# A Helical Minibinder Against a Bacterial Repressor

The target is a repressor from Pseudomonadota, or possibly one domain of it, and the binder is a 92-residue miniprotein.

Target sequence: MSEILPSSLPIPEFRKKKGRALARLDREQKMLESGPLGAERLLLNIAVDYMESHPNMSWDQALFAARAYLNRAHD

Starting design: SKELWAAAGKEDRAFIRGLFKVLKKKVNKSLDKIEKMFIEAVKNGDKKLQRKAERALDELRREISEALSEIRAKVLAKADQLDAEVLAKEAQ

Predicted structure:
């Protein structure tokens, strides 16, 4: 477990750089969501869920099922 | 398959769910680490770090496959244990 800082701790740099800091954070979030790792995160998590609910599925079958689910979900 | 989970009962479904919960937590922690490597590599133009992140992602896929095989083995071992307990109970 990582060290937990007090939740009320101020972030002066964030407030001082509100416009630029927010734009940078938004760009980083878009890169994560639109990048291969965003899709990979969804695929792997859903494939593991398939394995949990269907214990006789092979890993390859679970991956195919997860990919099919994502294709049907649009976007 | 489905009947293996259903026959295992509530305590055994909790055992199985716990194994998958640990696996999903490990997978997501690894993905968080790898995503940070990609973000830093792009930010700094660090191609060595980018390749390291790509290799880590490939390794993660193999690690998940191995972890799932281990979970399956533990589930089968648990099922064997339960069968032995049922037989012992019926024999008195």
């Amino acid at each position: 477990m990582s060290e937990i800082l007090p939740s009320s701790l101020p972030i002066p740099e964030f407030r001082k750089k509100k416009g630029r800091a927010l734009a940078r954070l938004d760009r980083e979030q878009k890169m994560l969501e639109s990048g291969p790792l965003g899709a990979e995160r969804l695929l792997l998590n859903i494939a593991v869920d398939y394995m949990e609910s269907h214990p006789n599925m092979s890993w390859d079958q679970a991956l195919f099922a997860a990919r099919a689910y994502l294709n049907r979900a649009h976007d | 398959s489905k009947e293996l989970w259903a026959a295992a009962g509530k305590e055994d479904r909790a055992f199985i769910r716990g194994l998958f919960k640990v696996l999903k937590k490990k997978v997501n922690k690894s993905l968080d680490k790898i995503e940070k490597m990609f973000i830093e590599a792009v930010k700094n133009g660090d191609k060595k770090l980018q390749r390291k992140a790509e290799r880590a992602l490939d390794e993660l896929r193999r690690e998940i496959s191995e972890a799932l095989s281990e979970i399956r083995a533990k589930v089968l071992a648990k099922a064997d244990q339960l069968d032995a307990e049922v037989l012992a109970k019926e024999a008195q």

The binder lays two helices against the target. Along the first, Phe20, Leu23 and Leu31 cover a largely nonpolar strip formed by the target's Leu44, Val48 and Met51, while Lys24, Asp32 and Glu35 pair with target charges. Along the second, Ile64, Ser65 and Leu68 gather around the target's Trp59, and Arg72 reaches the backbone of the loop before it.

All structures and binding effects described here are computed predictions that await testing in the laboratory. Each round alters binder residues in the current lead, initially the starting design.

## Round 1: Trp5→Met/Arg17→Thr/Phe20→His/Ile64→Glu

Trp5 lies against the target's Pro55 and hydrogen-bonds to the backbone of Glu52, which Arg17 grazes. Phe20 covers the target's Val48, Met51 and Glu52, and Ile64 meets its Leu44 and Trp59.

The variant scores far below the lead, with no reliable placement on the target. Polar groups at two nonpolar contacts, 20 and 64, are a likely cause, though the four changes cannot be separated.

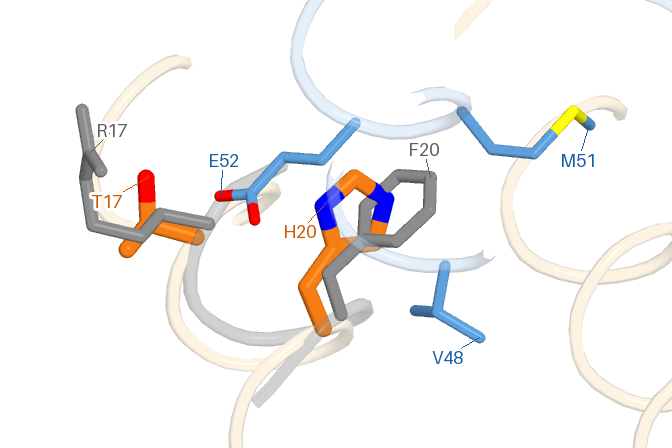
Phe20→His and Arg17→Thr on the earlier pose near Val48, Met51 and Glu52, with old side chains gray, new ones orange and target residues blue. Throughout, dashed lines are the polar contacts of just the one model drawn; the discussion ignores those that don't recur across predictions.

## Round 2: Glu35→Asp/Phe38→Lys

Both residues touch the target's Leu37, and Glu35 also forms a salt bridge with its Arg41.

This pair scores below the lead and leaves the binding mode uncertain. Aspartate keeps the charge but is one carbon shorter, so it may struggle to serve both partners. Lysine also removes an aromatic surface.

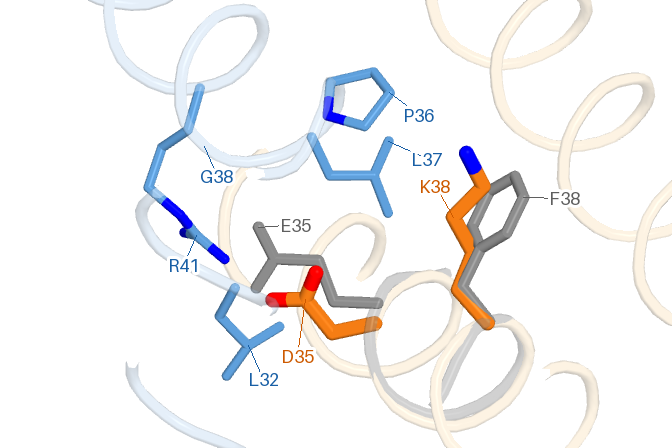
Glu35→Asp and Phe38→Lys on the earlier pose, near the target's Pro36, Leu37 and Arg41.

## Round 3: Phe20→Leu/Arg72→Gln

Phe20 rests on the target's Val48, Met51 and Glu52, while Arg72 hydrogen-bonds to the backbone of its Pro55 and Met57.

The design falls far below the lead, and no dependable complex emerges. Both replacements are smaller, and trimming two neighboring contacts at once may be more than this version of the binder tolerates.

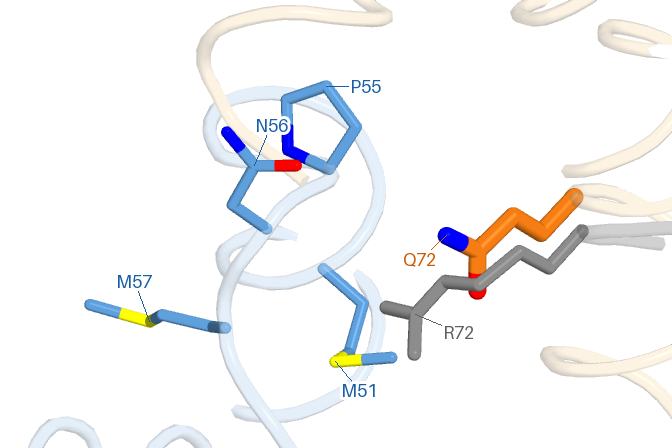
Arg72→Gln on the earlier pose, beside the target's Met51, Pro55, Asn56 and Met57.

## Round 4: Phe20→Leu/Leu68→Pro

Phe20 and Leu68 approach the target's Met51 from different helices, and Leu68 also touches its Trp59.

The result scores far below the lead, without a settled pose. Proline cannot donate a backbone hydrogen bond and may distort the second helix, although Leu20 could contribute too.

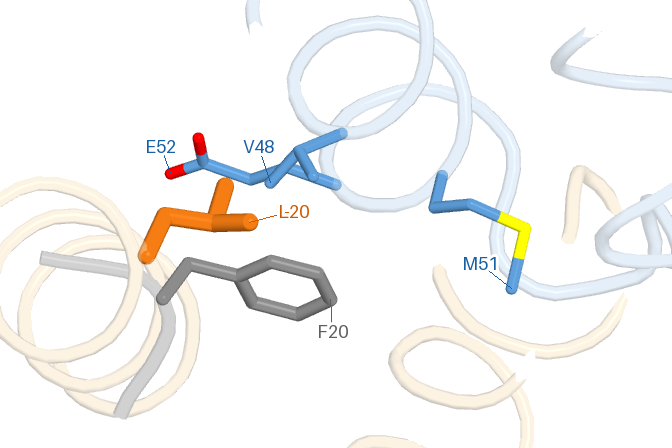
Phe20→Leu on the earlier pose, facing the target's Val48, Met51 and Glu52.

## Round 5: Trp5→Tyr/Arg61→Asp/Ser65→Lys/Arg72→Lys

Trp5 and Arg72 hold the region around the target's Pro55, and Ser65 touches its Trp59. Arg61 pairs with the target's Glu40 but lies near the like charge of its Arg67.

The variant scores about level with the lead and is not kept. It docks differently: Asp61 pairs with the target's Arg24, which Lys65 brushes, Lys72 meets its Glu28 and Leu32, and Tyr5 has no lasting partner. A similar outcome can thus conceal a different interface.

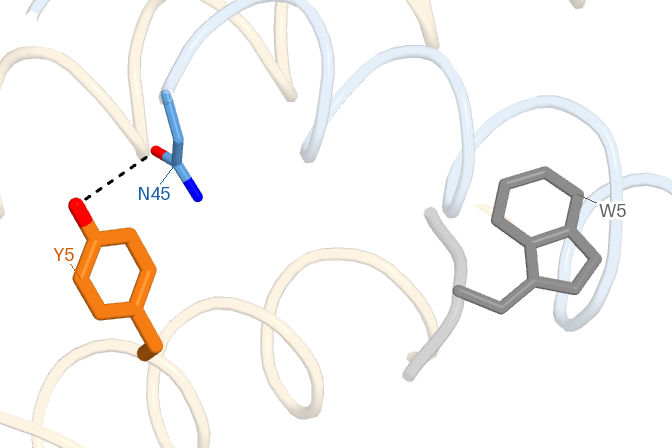
Trp5→Tyr near the target's Asn45, with the old binder superposed on the new pose.

## Round 6: Ser1→Tyr/Arg61→Lys

Ser1, at the binder's tip, touches the target's Asn56, and Arg61 bridges to its Glu40.

These changes score below the lead, and the placement becomes doubtful. Lysine preserves the charge but lacks arginine's flat, two-pronged grip on a carboxylate. That may matter, as may the added bulk at the terminus.

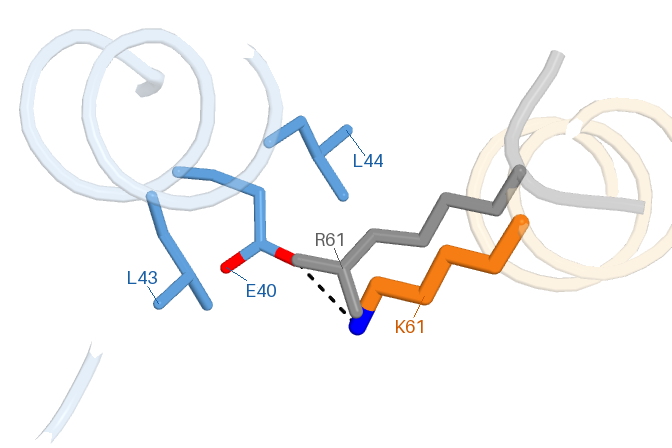
Arg61→Lys with the target's Glu40, Leu43 and Leu44.

## Round 7: Ile16→Asn/Leu76→Gln

Ile16 in the first helix and Leu76 in the second are nonpolar, and neither touches the target consistently.

The variant scores far above the lead and replaces it. Neither amide finds a steady partner. Elsewhere, Arg72 gains a hydrogen bond to the backbone of the target's Met51, and Trp5 lets go of its Glu52 and Pro55. These contacts do not explain so large a gain, which may arise from how the binder's own helices settle.

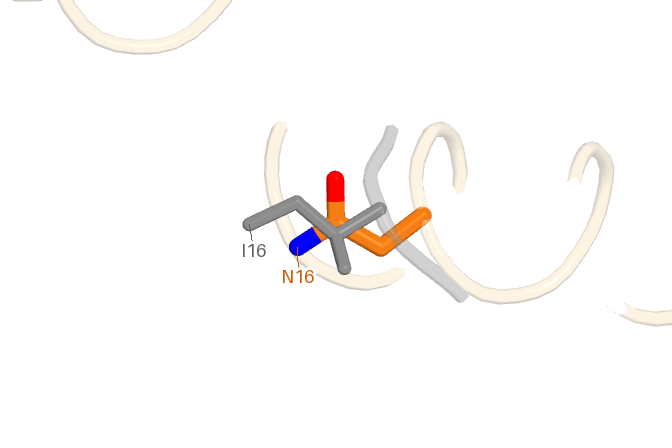
Ile16→Asn, with no target residue near enough to be drawn.

## Round 8: Lys24→His/Leu60→Ile

Lys24 lies across the target's Val48 and forms a salt bridge with its Asp49. Leu60 only skims the target's Leu44.

This design scores far below the new lead and has no convincing pose. Histidine is shorter and mostly neutral, so it probably gives up the salt bridge. Isoleucine, branched near the backbone, may also suit the helix less well.

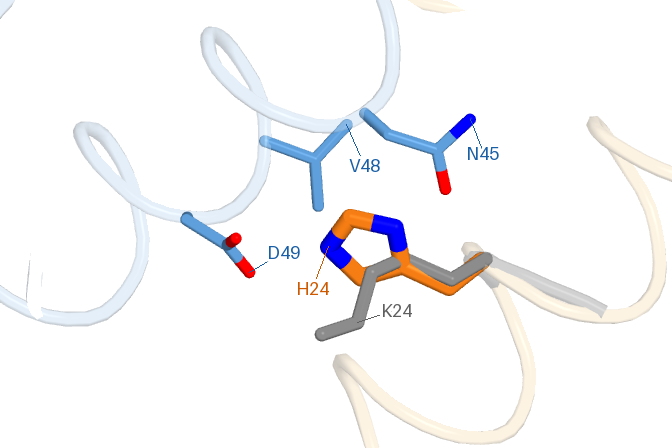
Lys24→His on the earlier pose, near the target's Asn45, Val48 and Asp49.

## Round 9: Leu31→Phe/Ile64→Trp/Leu68→Ile/Arg72→Phe

Leu31, Ile64 and Leu68 between them cover the target's Arg41, Leu44, Met51 and Trp59. Arg72 hydrogen-bonds to the backbone at the target's Met51, His54, Pro55 and Met57.

Together the changes score far below the lead, and no pose is trustworthy. Three new aromatic side chains may crowd the interface, and phenylalanine cannot reproduce Arg72's hydrogen bonds.

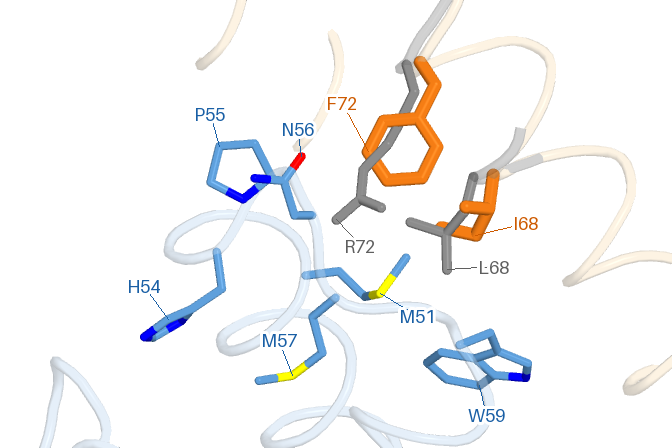
Arg72→Phe and Leu68→Ile on the earlier pose, near the target's Met51, Pro55, Met57 and Trp59.

## Round 10: Asn28→Phe/Leu31→Asp

Asn28 hydrogen-bonds to the target's Asn45, and Leu31 nestles against its Arg41 and Leu44.

The pair lands far below the lead, with its position unresolved. A polar contact becomes nonpolar and a nonpolar one becomes charged. Even with an arginine nearby, aspartate beside the target's Leu44 is probably costly to strip of water.

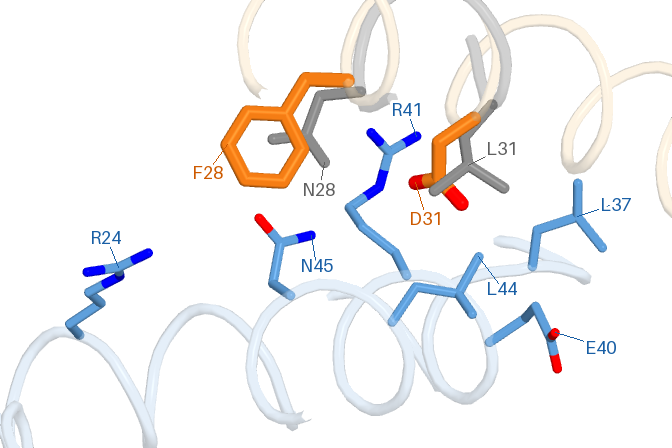
Leu31→Asp and Asn28→Phe on the earlier pose, near the target's Arg41, Leu44 and Asn45.

## Round 11: Ile39→Asp/Leu68→Ala

Ile39 rests on the target's Pro36, and Leu68 on its Met51 and Trp59.

The variant scores above the lead and takes its place. Asp39 and Ala68 keep only glancing contact with Pro36 and Met51 respectively, while the binder's Glu35 gains a hydrogen bond to the backbone of the target's Leu37. Smaller side chains may let the helices seat better, but neither change is tested alone.

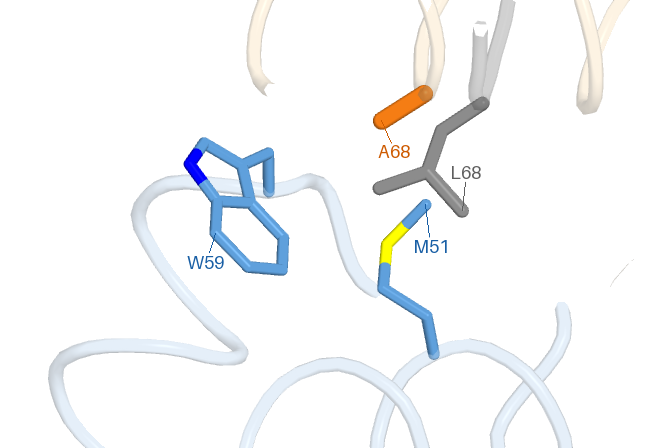
Leu68→Ala beside the target's Met51 and Trp59.

## Round 12: Phe20→Ile/Ile34→Tyr/Phe38→Met/Arg61→Pro

Phe20 touches the target's Met51 and Glu52, Ile34 and Phe38 flank its Leu37, and Arg61 pairs with its Glu40.

This combination scores far below the lead. The binder relocates, with Ile20 on the target's Gln29 and Leu32, Tyr34 and Met38 near its Phe14, and Pro61 at its Ala21 and Arg24. Losing a salt bridge and putting proline in a helix plausibly undermine the original arrangement.

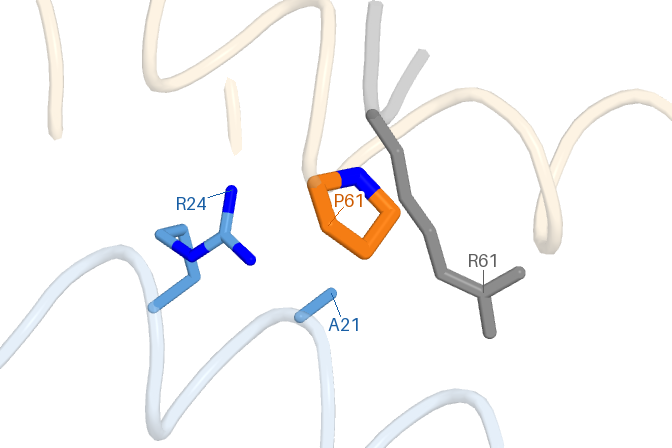
Arg61→Pro near the target's Ala21 and Arg24, with the old binder superposed on the new pose.

## Round 13: Lys24→Phe/Leu31→Trp

Lys24 contacts the target's Val48 and Asp49, and Leu31 its Arg41 and Leu44.

The design scores far below the lead. Phe24 keeps both neighbors but cannot form the salt bridge, and Trp31 spreads onto the target's Leu37 and Glu40. The pose shifts, and the binder's Val27, Asn28 and Ile34 each lose a contact, suggesting that the added bulk dislodges the first helix.

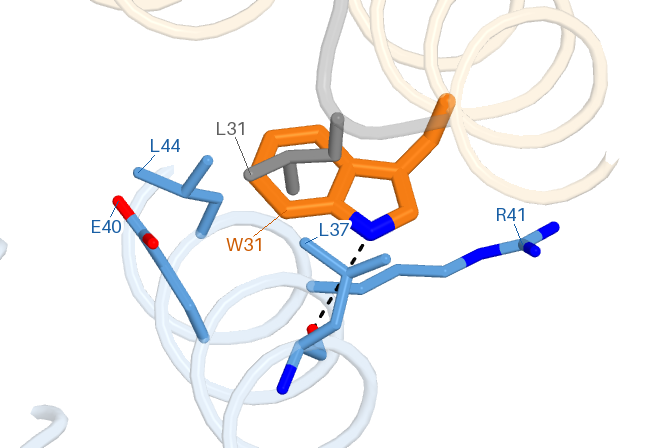
Leu31→Trp among the target's Leu37, Glu40, Arg41 and Leu44.

## Round 14: Glu35→Asn/Asp39→Phe

Glu35 touches the target's Pro36 and Leu37, hydrogen-bonds to the Leu37 backbone and pairs with Arg41. Asp39 just reaches the same Pro36.

The variant scores below the lead. In a shifted pose, Asn35 meets the target's Leu32 and Leu37, and Phe39 its Gln29 and Leu32. The salt bridge and backbone bond are gone. As in round 2, glutamate's reach seems hard to replace.

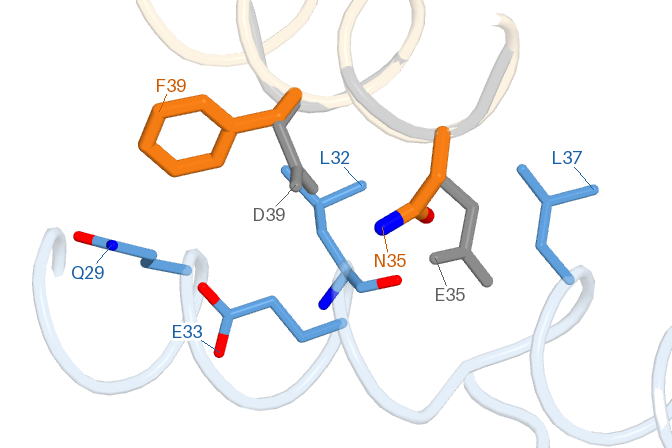
Glu35→Asn and Asp39→Phe near the target's Gln29, Leu32 and Leu37, with the old binder superposed on the new pose.

## Round 15: Phe20→Met/Asp32→Glu

Phe20 sits on the target's Met51 and Glu52, and Asp32 forms a salt bridge with its Arg41.

The pair scores about the same as the lead, which stays. Met20 keeps both partners and adds the target's Val48, while the binder's Asn16 and Arg17 gain contacts nearby. However, Glu32 has no steady partner, and Asn28 loses its bonds to the target's Arg41. The gains and losses may cancel.

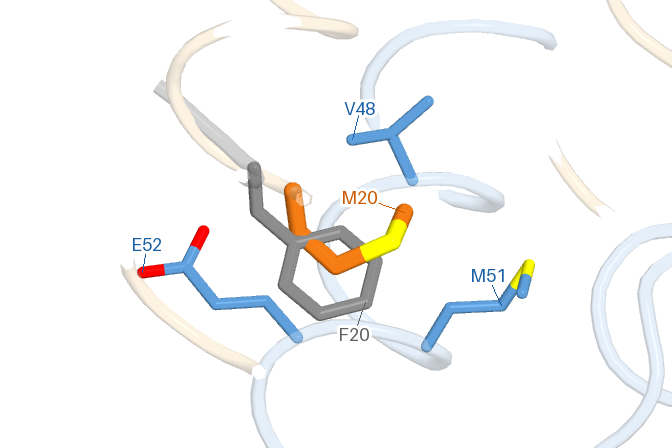
Phe20→Met against the target's Val48, Met51 and Glu52.

## Round 16: Arg17→Ala/Ile64→Arg

Arg17 grazes the target's Glu52, and Ile64 spans its Leu44 and Trp59.

The outcome is far below the lead. Ala17 still grazes Glu52, whereas Arg64 retains Trp59 but loses Leu44. A charge in that nonpolar spot is the likelier cause, consistent with round 1, although position 17 changes both times too.

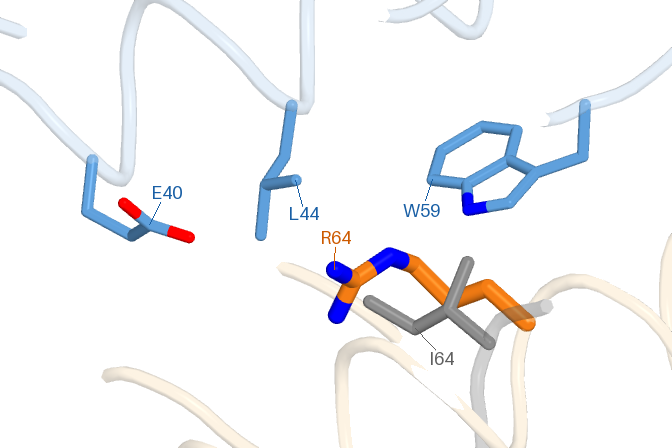
Ile64→Arg near the target's Glu40, Leu44 and Trp59.

## Round 17: Phe20→Leu/Phe38→Lys/Ser65→His/Arg72→Gln

Phe20 touches the target's Met51 and Glu52, Phe38 its Leu37 and Ser65 its Trp59. Arg72 hydrogen-bonds to the backbone of the target's Met51, His54 and Met57.

The variant scores above the lead and is carried forward. On the target, Leu20 adds Val48, Lys38 lies along Pro36 and Leu37, and His65 meets Trp59. Gln72 touches Met51 and bonds to the backbone of Pro55 and Met57.

Three of these changes appeared in the lower-scoring variants of rounds 2 to 4, and Leu20 with Gln72 is exactly the pair from round 3. Their effect appears to depend on the surrounding sequence, perhaps including His65 and Ala68.

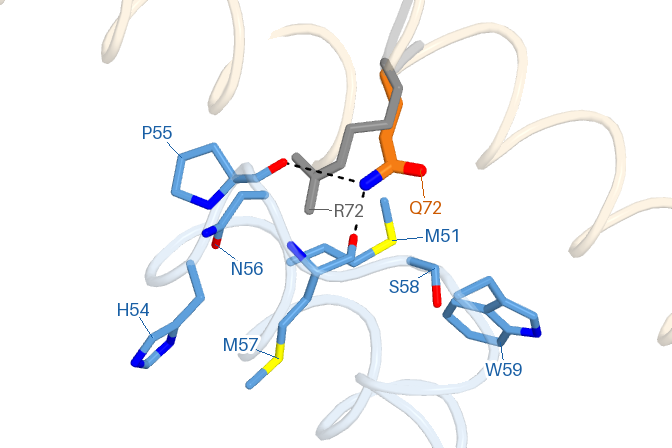
Arg72→Gln beside the target's Met51, Pro55, Met57 and Trp59.

## Round 18: His65→Ser/Ala68→Leu

Both residues touch the target's Trp59, and Ala68 also meets its Met51. The changes restore the starting residues.

This design scores far below the lead and no longer docks with confidence. Histidine's ring against Trp59, the room left by alanine, or both may be needed alongside Leu20 and Gln72. That reading also fits round 3.

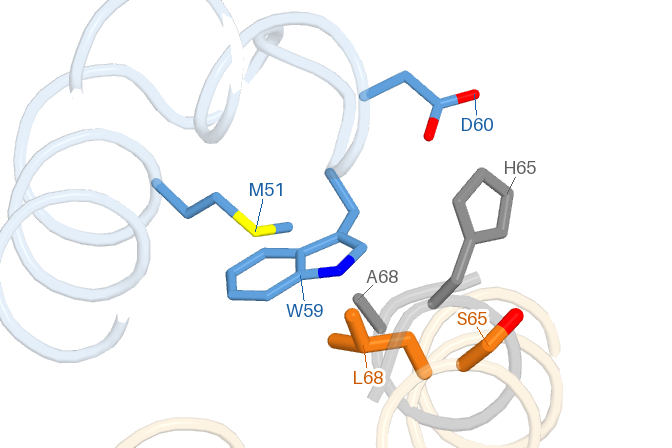
Ala68→Leu and His65→Ser on the earlier pose, near the target's Met51, Trp59 and Asp60.

## Round 19: Asn28→Gln/Leu31→Met

Asn28 hydrogen-bonds to the target's Arg41 and Asn45, and Leu31 leans on that same arginine.

The variant scores far below the lead. Gln28 keeps only Asn45, while Met31 extends to the target's Leu37 and Glu40. The binder's Lys24, Glu35 and Gln72 each lose a contact. Even chemically similar replacements seem to upset the spacing here when they are longer.

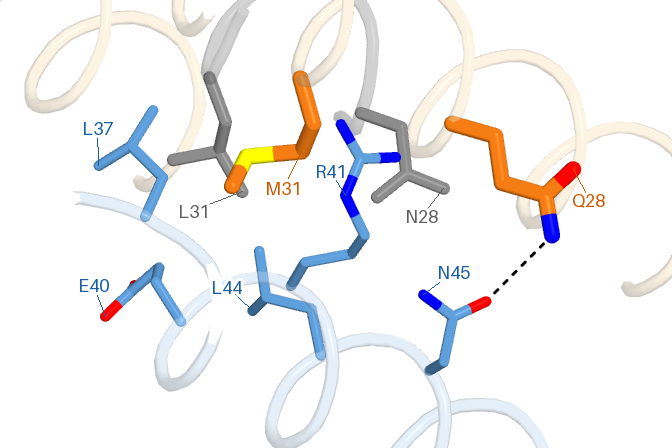
Leu31→Met and Asn28→Gln among the target's Leu37, Glu40, Arg41 and Asn45.

## The resulting design

The best design is that of round 17, which combines Ile16→Asn/Leu76→Gln, Ile39→Asp/Leu68→Ala and Phe20→Leu/Phe38→Lys/Ser65→His/Arg72→Gln. It scores far above the start, and its interface is predicted with confidence.

Final sequence: SKELWAAAGKEDRAFNRGLLKVLKKKVNKSLDKIEKMKDEAVKNGDKKLQRKAERALDELRREIHEAASEIQAKVQAKADQLDAEVLAKEAQ

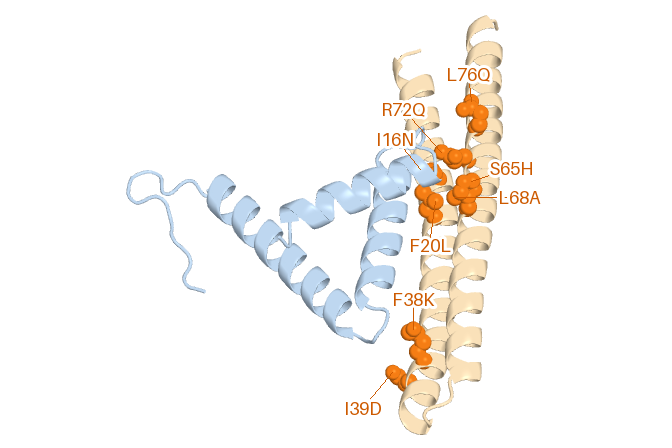
The final complex, with the target pale blue, the binder pale orange and side chains that differ from the start as orange spheres.

## What this target wants

The predictions favor moderately sized nonpolar side chains in the middle of the interface. Binder Leu20 covers the target's Val48 and Met51, Val27 and Ile64 meet its Leu44, and Leu31 and Ile34 lie against its Arg41 and Leu37. Ile64, His65 and a small Ala68 together accommodate the target's Trp59.

Around this center, the models favor polar groups of the right length. Binder Asn28, Asp32 and Glu35 converge on the target's Arg41, while Arg17, Lys24 and Arg61 pair with its Glu52, Asp49 and Glu40 respectively. Amides at 16 and 72 hydrogen-bond to the target's backbone.

The predictions disfavor charge or extra bulk at binder positions 31 and 64, prolines within the second helix, loss of Lys24's charge, shortening of Glu35 and larger residues at 28. Because every round combines changes, these preferences are inferences, and a change that fares poorly in one sequence may be worth revisiting once its neighbors differ.